The target was a zinc finger CGNR domain-containing protein from Actinomycetes, with this sequence: MTPPVDWPGLADEELLVAVANTAHGERDEFADAGSVRAWWRSVGPPLPARRGRSAPDDGVAMLRDLRAVIRRLALRNNGIEAHPGQASDLDTLTLRLDLRATPTLRADPSGDLARDIGAATVAALLRAMARPGWPRVKACRGDDCRWVYVDQSRNTSRRWCDMANCGNRAKIATFRARHQPAR

The starting antibody Fv, numbered sequentially along each chain, was: VH: QVQLVQSGAEVKKPGASVKVSCKASGYSFLFDSISWVRQAPGQGIEWMGWIDFLVSKPNYAQKVQGRVTMTTDRSTSTAYMDLRSLRSDDTAVYYCARNGSLYYISDDGDSGMDVWGQGTTVTVSS VL: DVVMTQSPLSLPVTLGQPASISCRSSQSLVSRYGNTYLNWFQQRPGQSPRRLIYKASNRSSGVPDRFSGSGSGTDFTLKISRVEAEDVGFYYCMQNLHSSYTFGGGTKVEIK

Predicted starting complex, target first:
Amino acid sequence: MTPPVDWPGLADEELLVAVANTAHGERDEFADAGSVRAWWRSVGPPLPARRGRSAPDDGVAMLRDLRAVIRRLALRNNGIEAHPGQASDLDTLTLRLDLRATPTLRADPSGDLARDIGAATVAALLRAMARPGWPRVKACRGDDCRWVYVDQSRNTSRRWCDMANCGNRAKIATFRARHQPAR
Amino acid sequence: QVQLVQSGAEVKKPGASVKVSCKASGYSFLFDSISWVRQAPGQGIEWMGWIDFLVSKPNYAQKVQGRVTMTTDRSTSTAYMDLRSLRSDDTAVYYCARNGSLYYISDDGDSGMDVWGQGTTVTVSS
Amino acid sequence: DVVMTQSPLSLPVTLGQPASISCRSSQSLVSRYGNTYLNWFQQRPGQSPRRLIYKASNRSSGVPDRFSGSGSGTDFTLKISRVEAEDVGFYYCMQNLHSSYTFGGGTKVEIK
Repeated sequence: MTPPVDWPGLADEELLVAVANTAHGERDEFADAGSVRAWWRSVGPPLPARRGRSAPDDGVAMLRDLRAVIRRLALRNNGIEAHPGQASDLDTLTLRLDLRATPTLRADPSGDLARDIGAATVAALLRAMARPGWPRVKACRGDDCRWVYVDQSRNTSRRWCDMANCGNRAKIATFRARHQPAR
Repeated sequence: QVQLVQSGAEVKKPGASVKVSCKASGYSFLFDSISWVRQAPGQGIEWMGWIDFLVSKPNYAQKVQGRVTMTTDRSTSTAYMDLRSLRSDDTAVYYCARNGSLYYISDDGDSGMDVWGQGTTVTVSS
Repeated sequence: DVVMTQSPLSLPVTLGQPASISCRSSQSLVSRYGNTYLNWFQQRPGQSPRRLIYKASNRSSGVPDRFSGSGSGTDFTLKISRVEAEDVGFYYCMQNLHSSYTFGGGTKVEIK
């Protein structure tokens, strides 16, 4: 028997990174239910049958709130405390136990795509937070960046993403440029 | 094994468009990006831009801004480069190259075109 | 755009002897984290480019140890400690720090 198949091809941290990076500038993959469906078609497995559950806006808004939670926790892993965002109904997402192989949590299917993605993401978050590698999931410290990355350095010492798509990558720190004192 | 496989050679007339494909296989492509470059006969290498599979927002070289469109299709693991309003000086071999990991950052991690496609010859002649 | 200037443009070499190629950038290639985003590529006749060196001095997997990169800031060198026949071709430096990645003009290495 193979391990759980709900999310083939994405490890827990990969799902968190994908969800956390769904908004940049004015673009938001979680803008509406259609955008969520298109995004999931490209990053996730086909979902099981659904329907007739919560309103689409409920589930989509929950995904945006979950993204904010992941970004806040990742930023905390990078030494910056941020205030919790707006409260939401994230605690209404349900998980189920899967004891068929290695015991784990899985999304409890609701029939609404956005809620089911949210539940799967919460399950991944809880599993990831329980592993020693969790502190390696960080948000970039760069002003207005907040890209989420996995720090694979030996000492977990990376504080900025240094990704090609980051607007702060090329900037030289102001203090390095000024550390030579004037007389 | 990690591979980038490009579409076949194209012969075009001035004013036409060409769309070159680059299919990624043998690795988890979602968190990486693809650069496009070209090399005219007997010339050096000119970078045209890059696009990643996760965000799919292209970053174009300024010299080609306005004539090029880069897109991805995550369901087929394929990147595309569409060059419009072709001129004879667009005759070149077009390459895609992987930039390395964008979201998984190690002590040795960087983007830098570590895997290259085989190239696609585009000839623009009347 | 950052200008990458290579020298020499043509480098005739003797088998078994060392060879050296210089690359200069018009701007620093050091990121805010202290990484140097300078790469070296080899293009053998009729082939796609192949990355030799990344981050100024790190050899890519499968690259022989006779190739080494050095330098920092704006001045960089690729060295071949003992040239072999298969080293014939073009060599390019490339920066991938600044928004438009740019290549040097290339250095043709050929056997005397």

All structures and binding outcomes here were computed, not measured.

## Step 1: VH Val55

Asparagine in place of VH Val55, in CDR-H2, left predicted binding about unchanged from the parent sequence, the best design so far. Valine had packed against target His24 and Trp147, whereas asparagine's backbone hydrogen-bonded to Arg27. The exchange seemed even, and valine stayed.

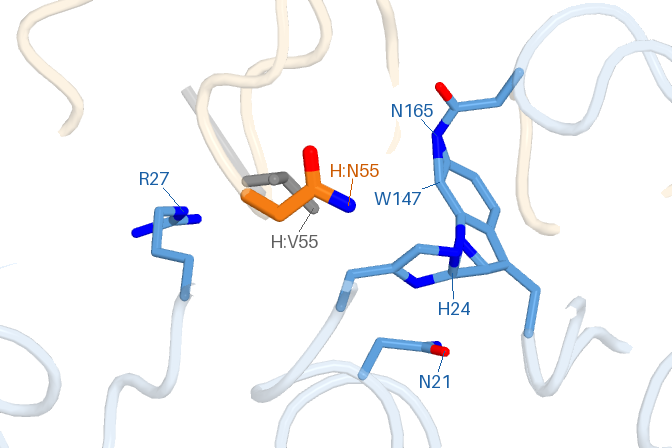
Asparagine (orange) in place of VH Val55 (gray), with target His24, Arg27 and Trp147 (blue). Dashes in these pictures mark polar contacts in a single prediction; the text goes by what most predictions agree on, which may be fewer bonds.

## Step 2: VH Leu54

Aspartate in place of VH Leu54, in CDR-H2, made a far poorer predicted binder and was discarded. Leucine had rested on Ala18 in a target helix; the variant could not be placed reliably. Burying a charge against that nonpolar side chain was probably costly.

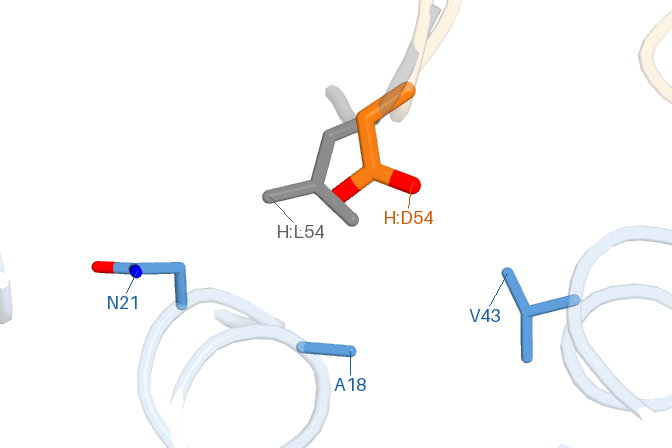
Aspartate in place of VH Leu54, overlaid on the parent's pose, with target Ala18 and Val43.

## Step 3: VH Leu30

Phenylalanine in place of VH Leu30, in CDR-H1, ranked far worse. Leucine had packed against the target's helical Val43, and the variant's binding mode was uncertain. A rigid ring may have been too bulky here, so leucine remained.

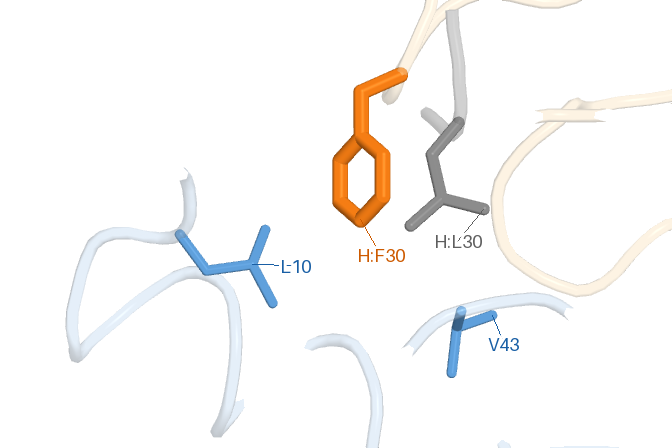
Phenylalanine in place of VH Leu30, with target Leu10 and Val43.

## Step 4: VH Phe31

The calculation strongly disfavored tyrosine in place of VH Phe31, also in CDR-H1. The retained phenylalanine lay against target Glu14 and Val17, while tyrosine yielded no trustworthy complex. The added hydroxyl perhaps lacked room or a hydrogen-bonding partner.

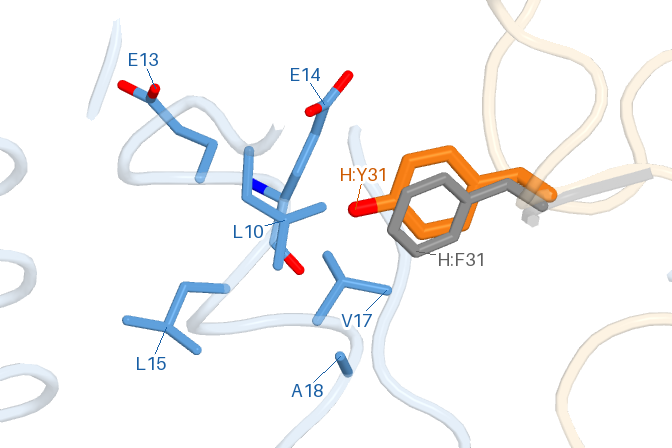
Tyrosine in place of VH Phe31, overlaid on the parent's pose, with target Glu14 and Val17.

## Step 5: VL Tyr33

With asparagine in place of VL Tyr33, in CDR-L1, predicted binding improved, giving a new parent sequence. Tyrosine had packed on target Arg158 and hydrogen-bonded to the Trp160 backbone. Asparagine kept both interactions, added packing on Trp160 and Asp162, and formed hydrogen bonds to Asp162 and the Arg159 backbone. A compact amide, both donor and acceptor, apparently suited this loop. The pose also shifted: VH Leu54 reached target Val43, while VH Val55 left Trp147.

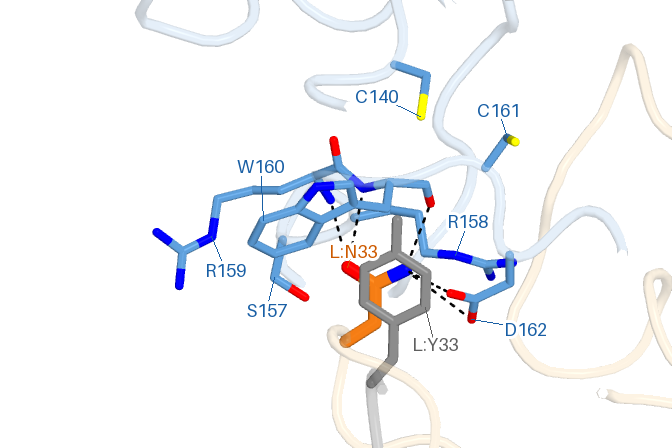
Asparagine in place of VL Tyr33, with target Arg158, Arg159, Trp160 and Asp162.

## Step 6: VL Tyr37

Asparagine in place of VL Tyr37, further along CDR-L1, reduced predicted binding and was dropped. Tyrosine had hydrogen-bonded to target Arg158 and Asp162 and packed on the latter. Asparagine, probably too short, made no lasting contact.

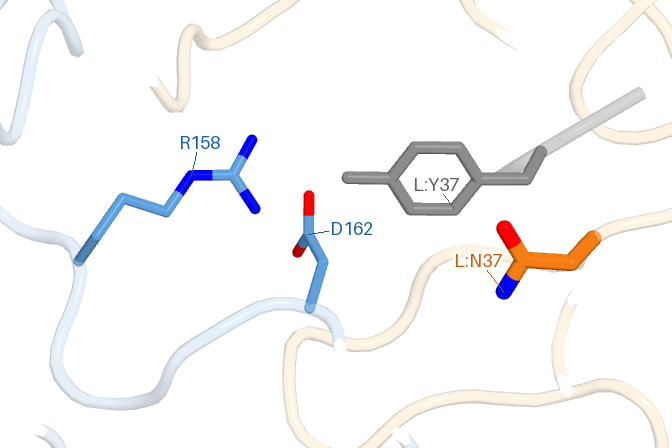
Asparagine in place of VL Tyr37, with target Arg158 and Asp162.

## Step 7: VL His98

Phenylalanine in place of VL His98, in CDR-L3, ranked about level with the parent sequence. Either ring only grazed target Ala164, suggesting that little depended on this position. Histidine stayed.

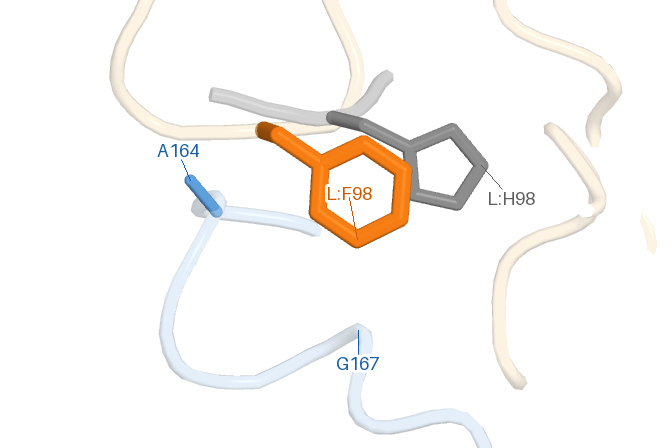
Phenylalanine in place of VL His98, with target Ala164 and Gly167.

## Step 8: VL Arg32

Serine in place of VL Arg32, in CDR-L1, sharply reduced predicted binding, so arginine was kept. Its long side chain had lain against target Trp160, whereas serine held no consistent contact. The pose moved and VL Ser31 lost its hydrogen bond to target Asp162, suggesting that arginine helped seat the whole loop.

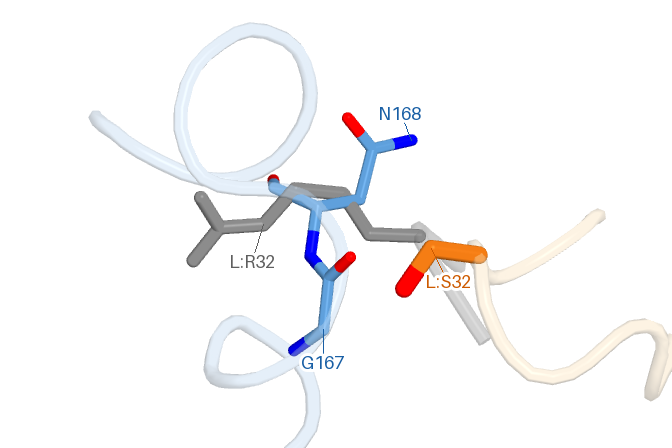
Serine in place of VL Arg32, with the parent overlaid on the new pose, near target Gly167 and Asn168.

## Step 9: VH Ser106

Glycine in place of VH Ser106, in CDR-H3, was disfavored by the calculation and set aside. Serine had packed on target Gln152; glycine merely brushed Gln152, Ser153 and Arg158. Neighboring VH Asp107 also lost hold of target Ser153 and Arg154, possibly because glycine loosened CDR-H3.

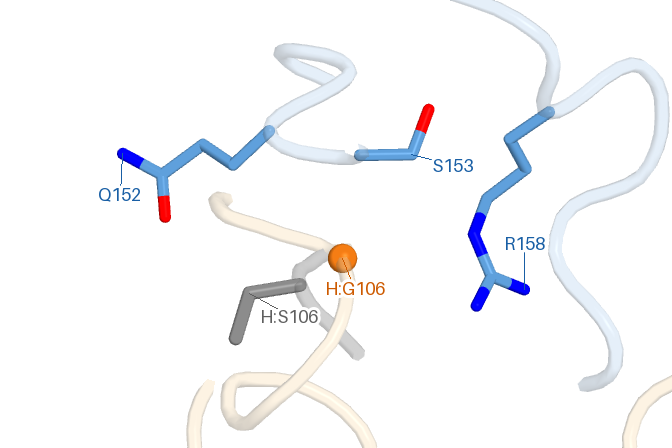
Glycine in place of VH Ser106, with target Gln152, Ser153 and Arg158.

## Step 10: VH Ser106

Glutamate in place of VH Ser106 also ranked worse, and serine remained. Despite its charge, glutamate formed no salt bridge with target Arg158, only skimming it, Gln152 and Ser153. Both substitutions weakened the Gln152 contact, suggesting that a small side chain fitted better than a long one or none.

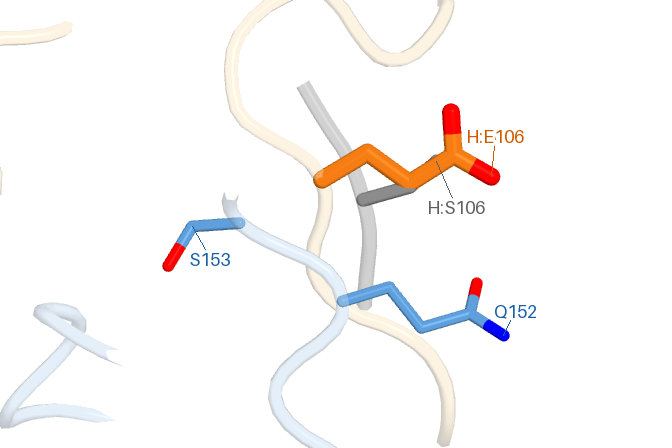
Glutamate in place of VH Ser106, with target Gln152 and Ser153.

## Step 11: VH Tyr104

Threonine in place of VH Tyr104, in CDR-H3, gave a poorer predicted binder and was not kept. Tyrosine had hydrogen-bonded to target Glu14 and packed on Glu14, Val150 and Gln152. Threonine retained only Gln152, apparently unable to span the gap between the target's helix and strand.

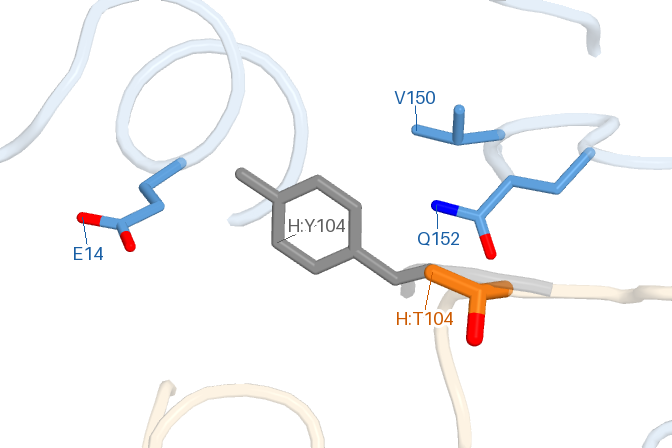
Threonine in place of VH Tyr104, with target Glu14, Val150 and Gln152.

## Step 12: VH Val55

Asparagine in place of VH Val55, tried on the current parent sequence, ranked better and was carried forward. By now valine made only glancing contact with target Asn21 and Glu29, while asparagine hydrogen-bonded to Trp39. The difference from step 1 probably reflected the shifted pose, which left little valine packing to sacrifice.

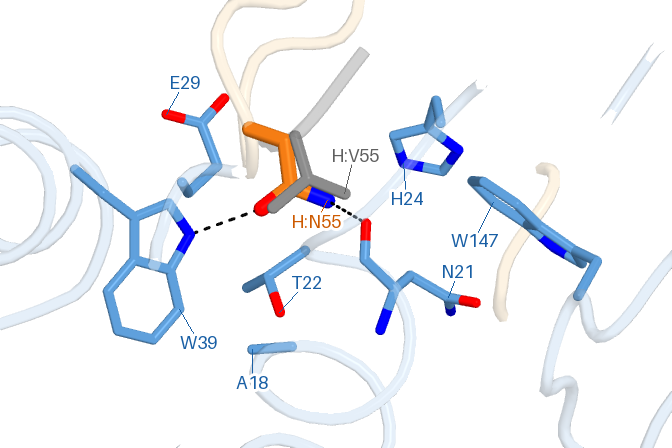
Asparagine in place of VH Val55, with target Asn21, Glu29 and Trp39.

## Step 13: VL Tyr37

Predicted binding fell with aspartate in place of VL Tyr37, so tyrosine stayed. Aspartate gained a salt bridge to target Arg169 but gave up the hydrogen bond and packing at Asp162. VL Ser31 lost its bond to Asp162 too. As in step 6, tyrosine's reach to that residue seemed to matter.

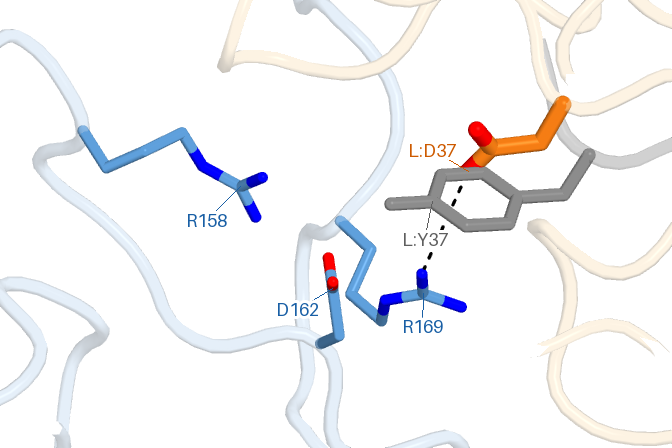
Aspartate in place of VL Tyr37, with target Arg158, Asp162 and Arg169.

## Step 14: VH Tyr104

Phenylalanine in place of VH Tyr104 produced a better predicted binder, which became the parent sequence. The hydrogen bond to the target's Glu14 backbone disappeared, but the ring kept its packing on Glu14, Val150 and Gln152 and extended it to Glu13 and Val17. VH Phe31 also reached target Leu10. Removing the hydroxyl may have let the ring settle against the helix.

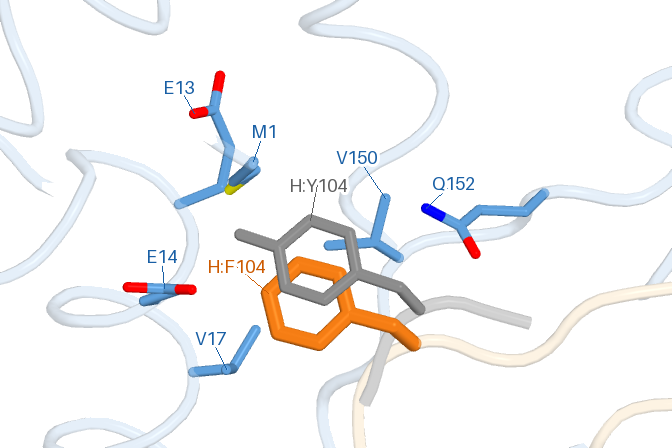
Phenylalanine in place of VH Tyr104, with target Glu13, Glu14, Val17, Val150 and Gln152.

## Step 15: VH Asp107

Glutamate in place of VH Asp107, in CDR-H3, made little difference to predicted binding and was not adopted. Both acids hydrogen-bonded to the target's Arg154 backbone, although only aspartate packed on Ser153. That shared bond apparently mattered more than side-chain length.

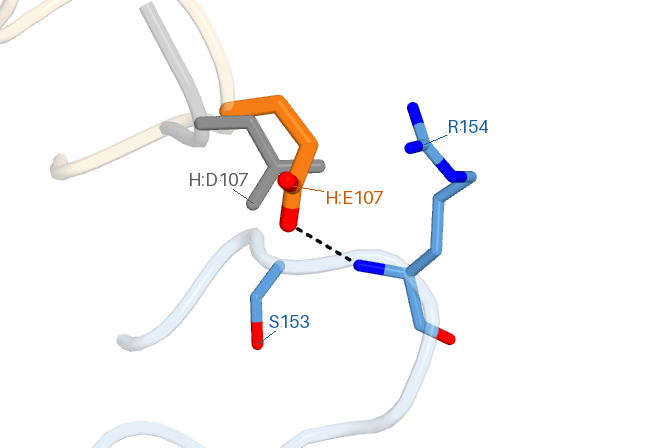
Glutamate in place of VH Asp107, with target Ser153 and Arg154.

## Step 16: VH Phe104

Threonine in place of VH Phe104 ranked far worse and was discarded. Of the ring's target partners, Glu13, Glu14, Val17 and Val150 were lost, leaving Gln152. The pose shifted, and VH Phe31 came away from target Leu10 and Val17. The ring probably supported neighboring contacts as well as its own.

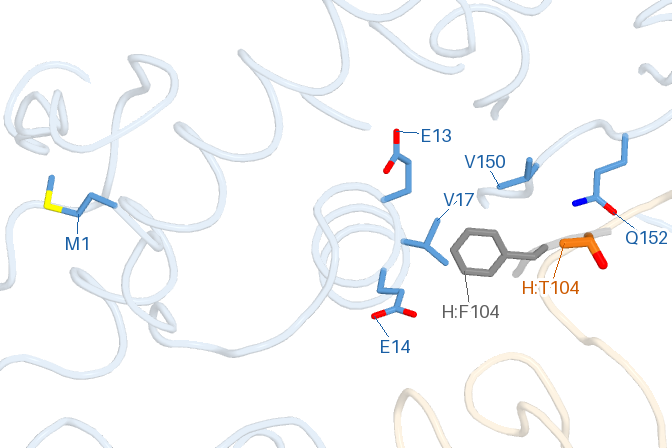
Threonine in place of VH Phe104, with target Glu13, Glu14, Val17, Val150 and Gln152.

## What the predictions favored

The best design combined VL Asn33, VH Asn55 and VH Phe104. It ranked far better than the start and had a confidently predicted interface.

Its sequence was: VH: QVQLVQSGAEVKKPGASVKVSCKASGYSFLFDSISWVRQAPGQGIEWMGWIDFLNSKPNYAQKVQGRVTMTTDRSTSTAYMDLRSLRSDDTAVYYCARNGSLYFISDDGDSGMDVWGQGTTVTVSS VL: DVVMTQSPLSLPVTLGQPASISCRSSQSLVSRNGNTYLNWFQQRPGQSPRRLIYKASNRSSGVPDRFSGSGSGTDFTLKISRVEAEDVGFYYCMQNLHSSYTFGGGTKVEIK

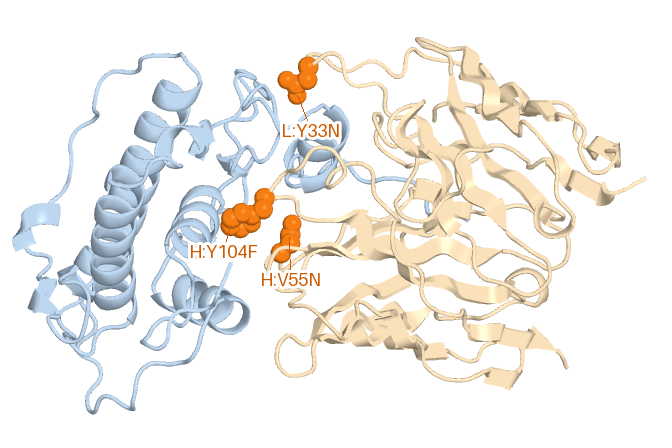
The final complex, with the target pale blue, the binder pale orange and the substituted side chains as orange spheres.

Against the target's Glu13–Ala18 helix and Val43, the predictions favored nonpolar side chains: phenylalanine at VH 31 and 104, and leucine at VH 54. VH Tyr103 and Ile105, never varied, made backbone hydrogen bonds to target Val150, with Ile105 also bonding to Gln152. Beside them, a small serine suited VH 106, and either acid served at VH 107. Asparagine was favored at VH 55 only in the later pose, and its bond to target Trp39 was not evident in the final complex.

At the target's Arg158–Asp162 loop, the calculation favored hydrogen bonding and reach: a compact amide at VL 33, tyrosine extending from VL 37 to Asp162, and arginine at VL 32 lying on Trp160. The changes to avoid, by these predictions, were a negative charge at VH 54, a ring at VH 30, a hydroxyl on either phenylalanine, glycine or glutamate at VH 106, and short side chains at VH 104, VL 32 or VL 37.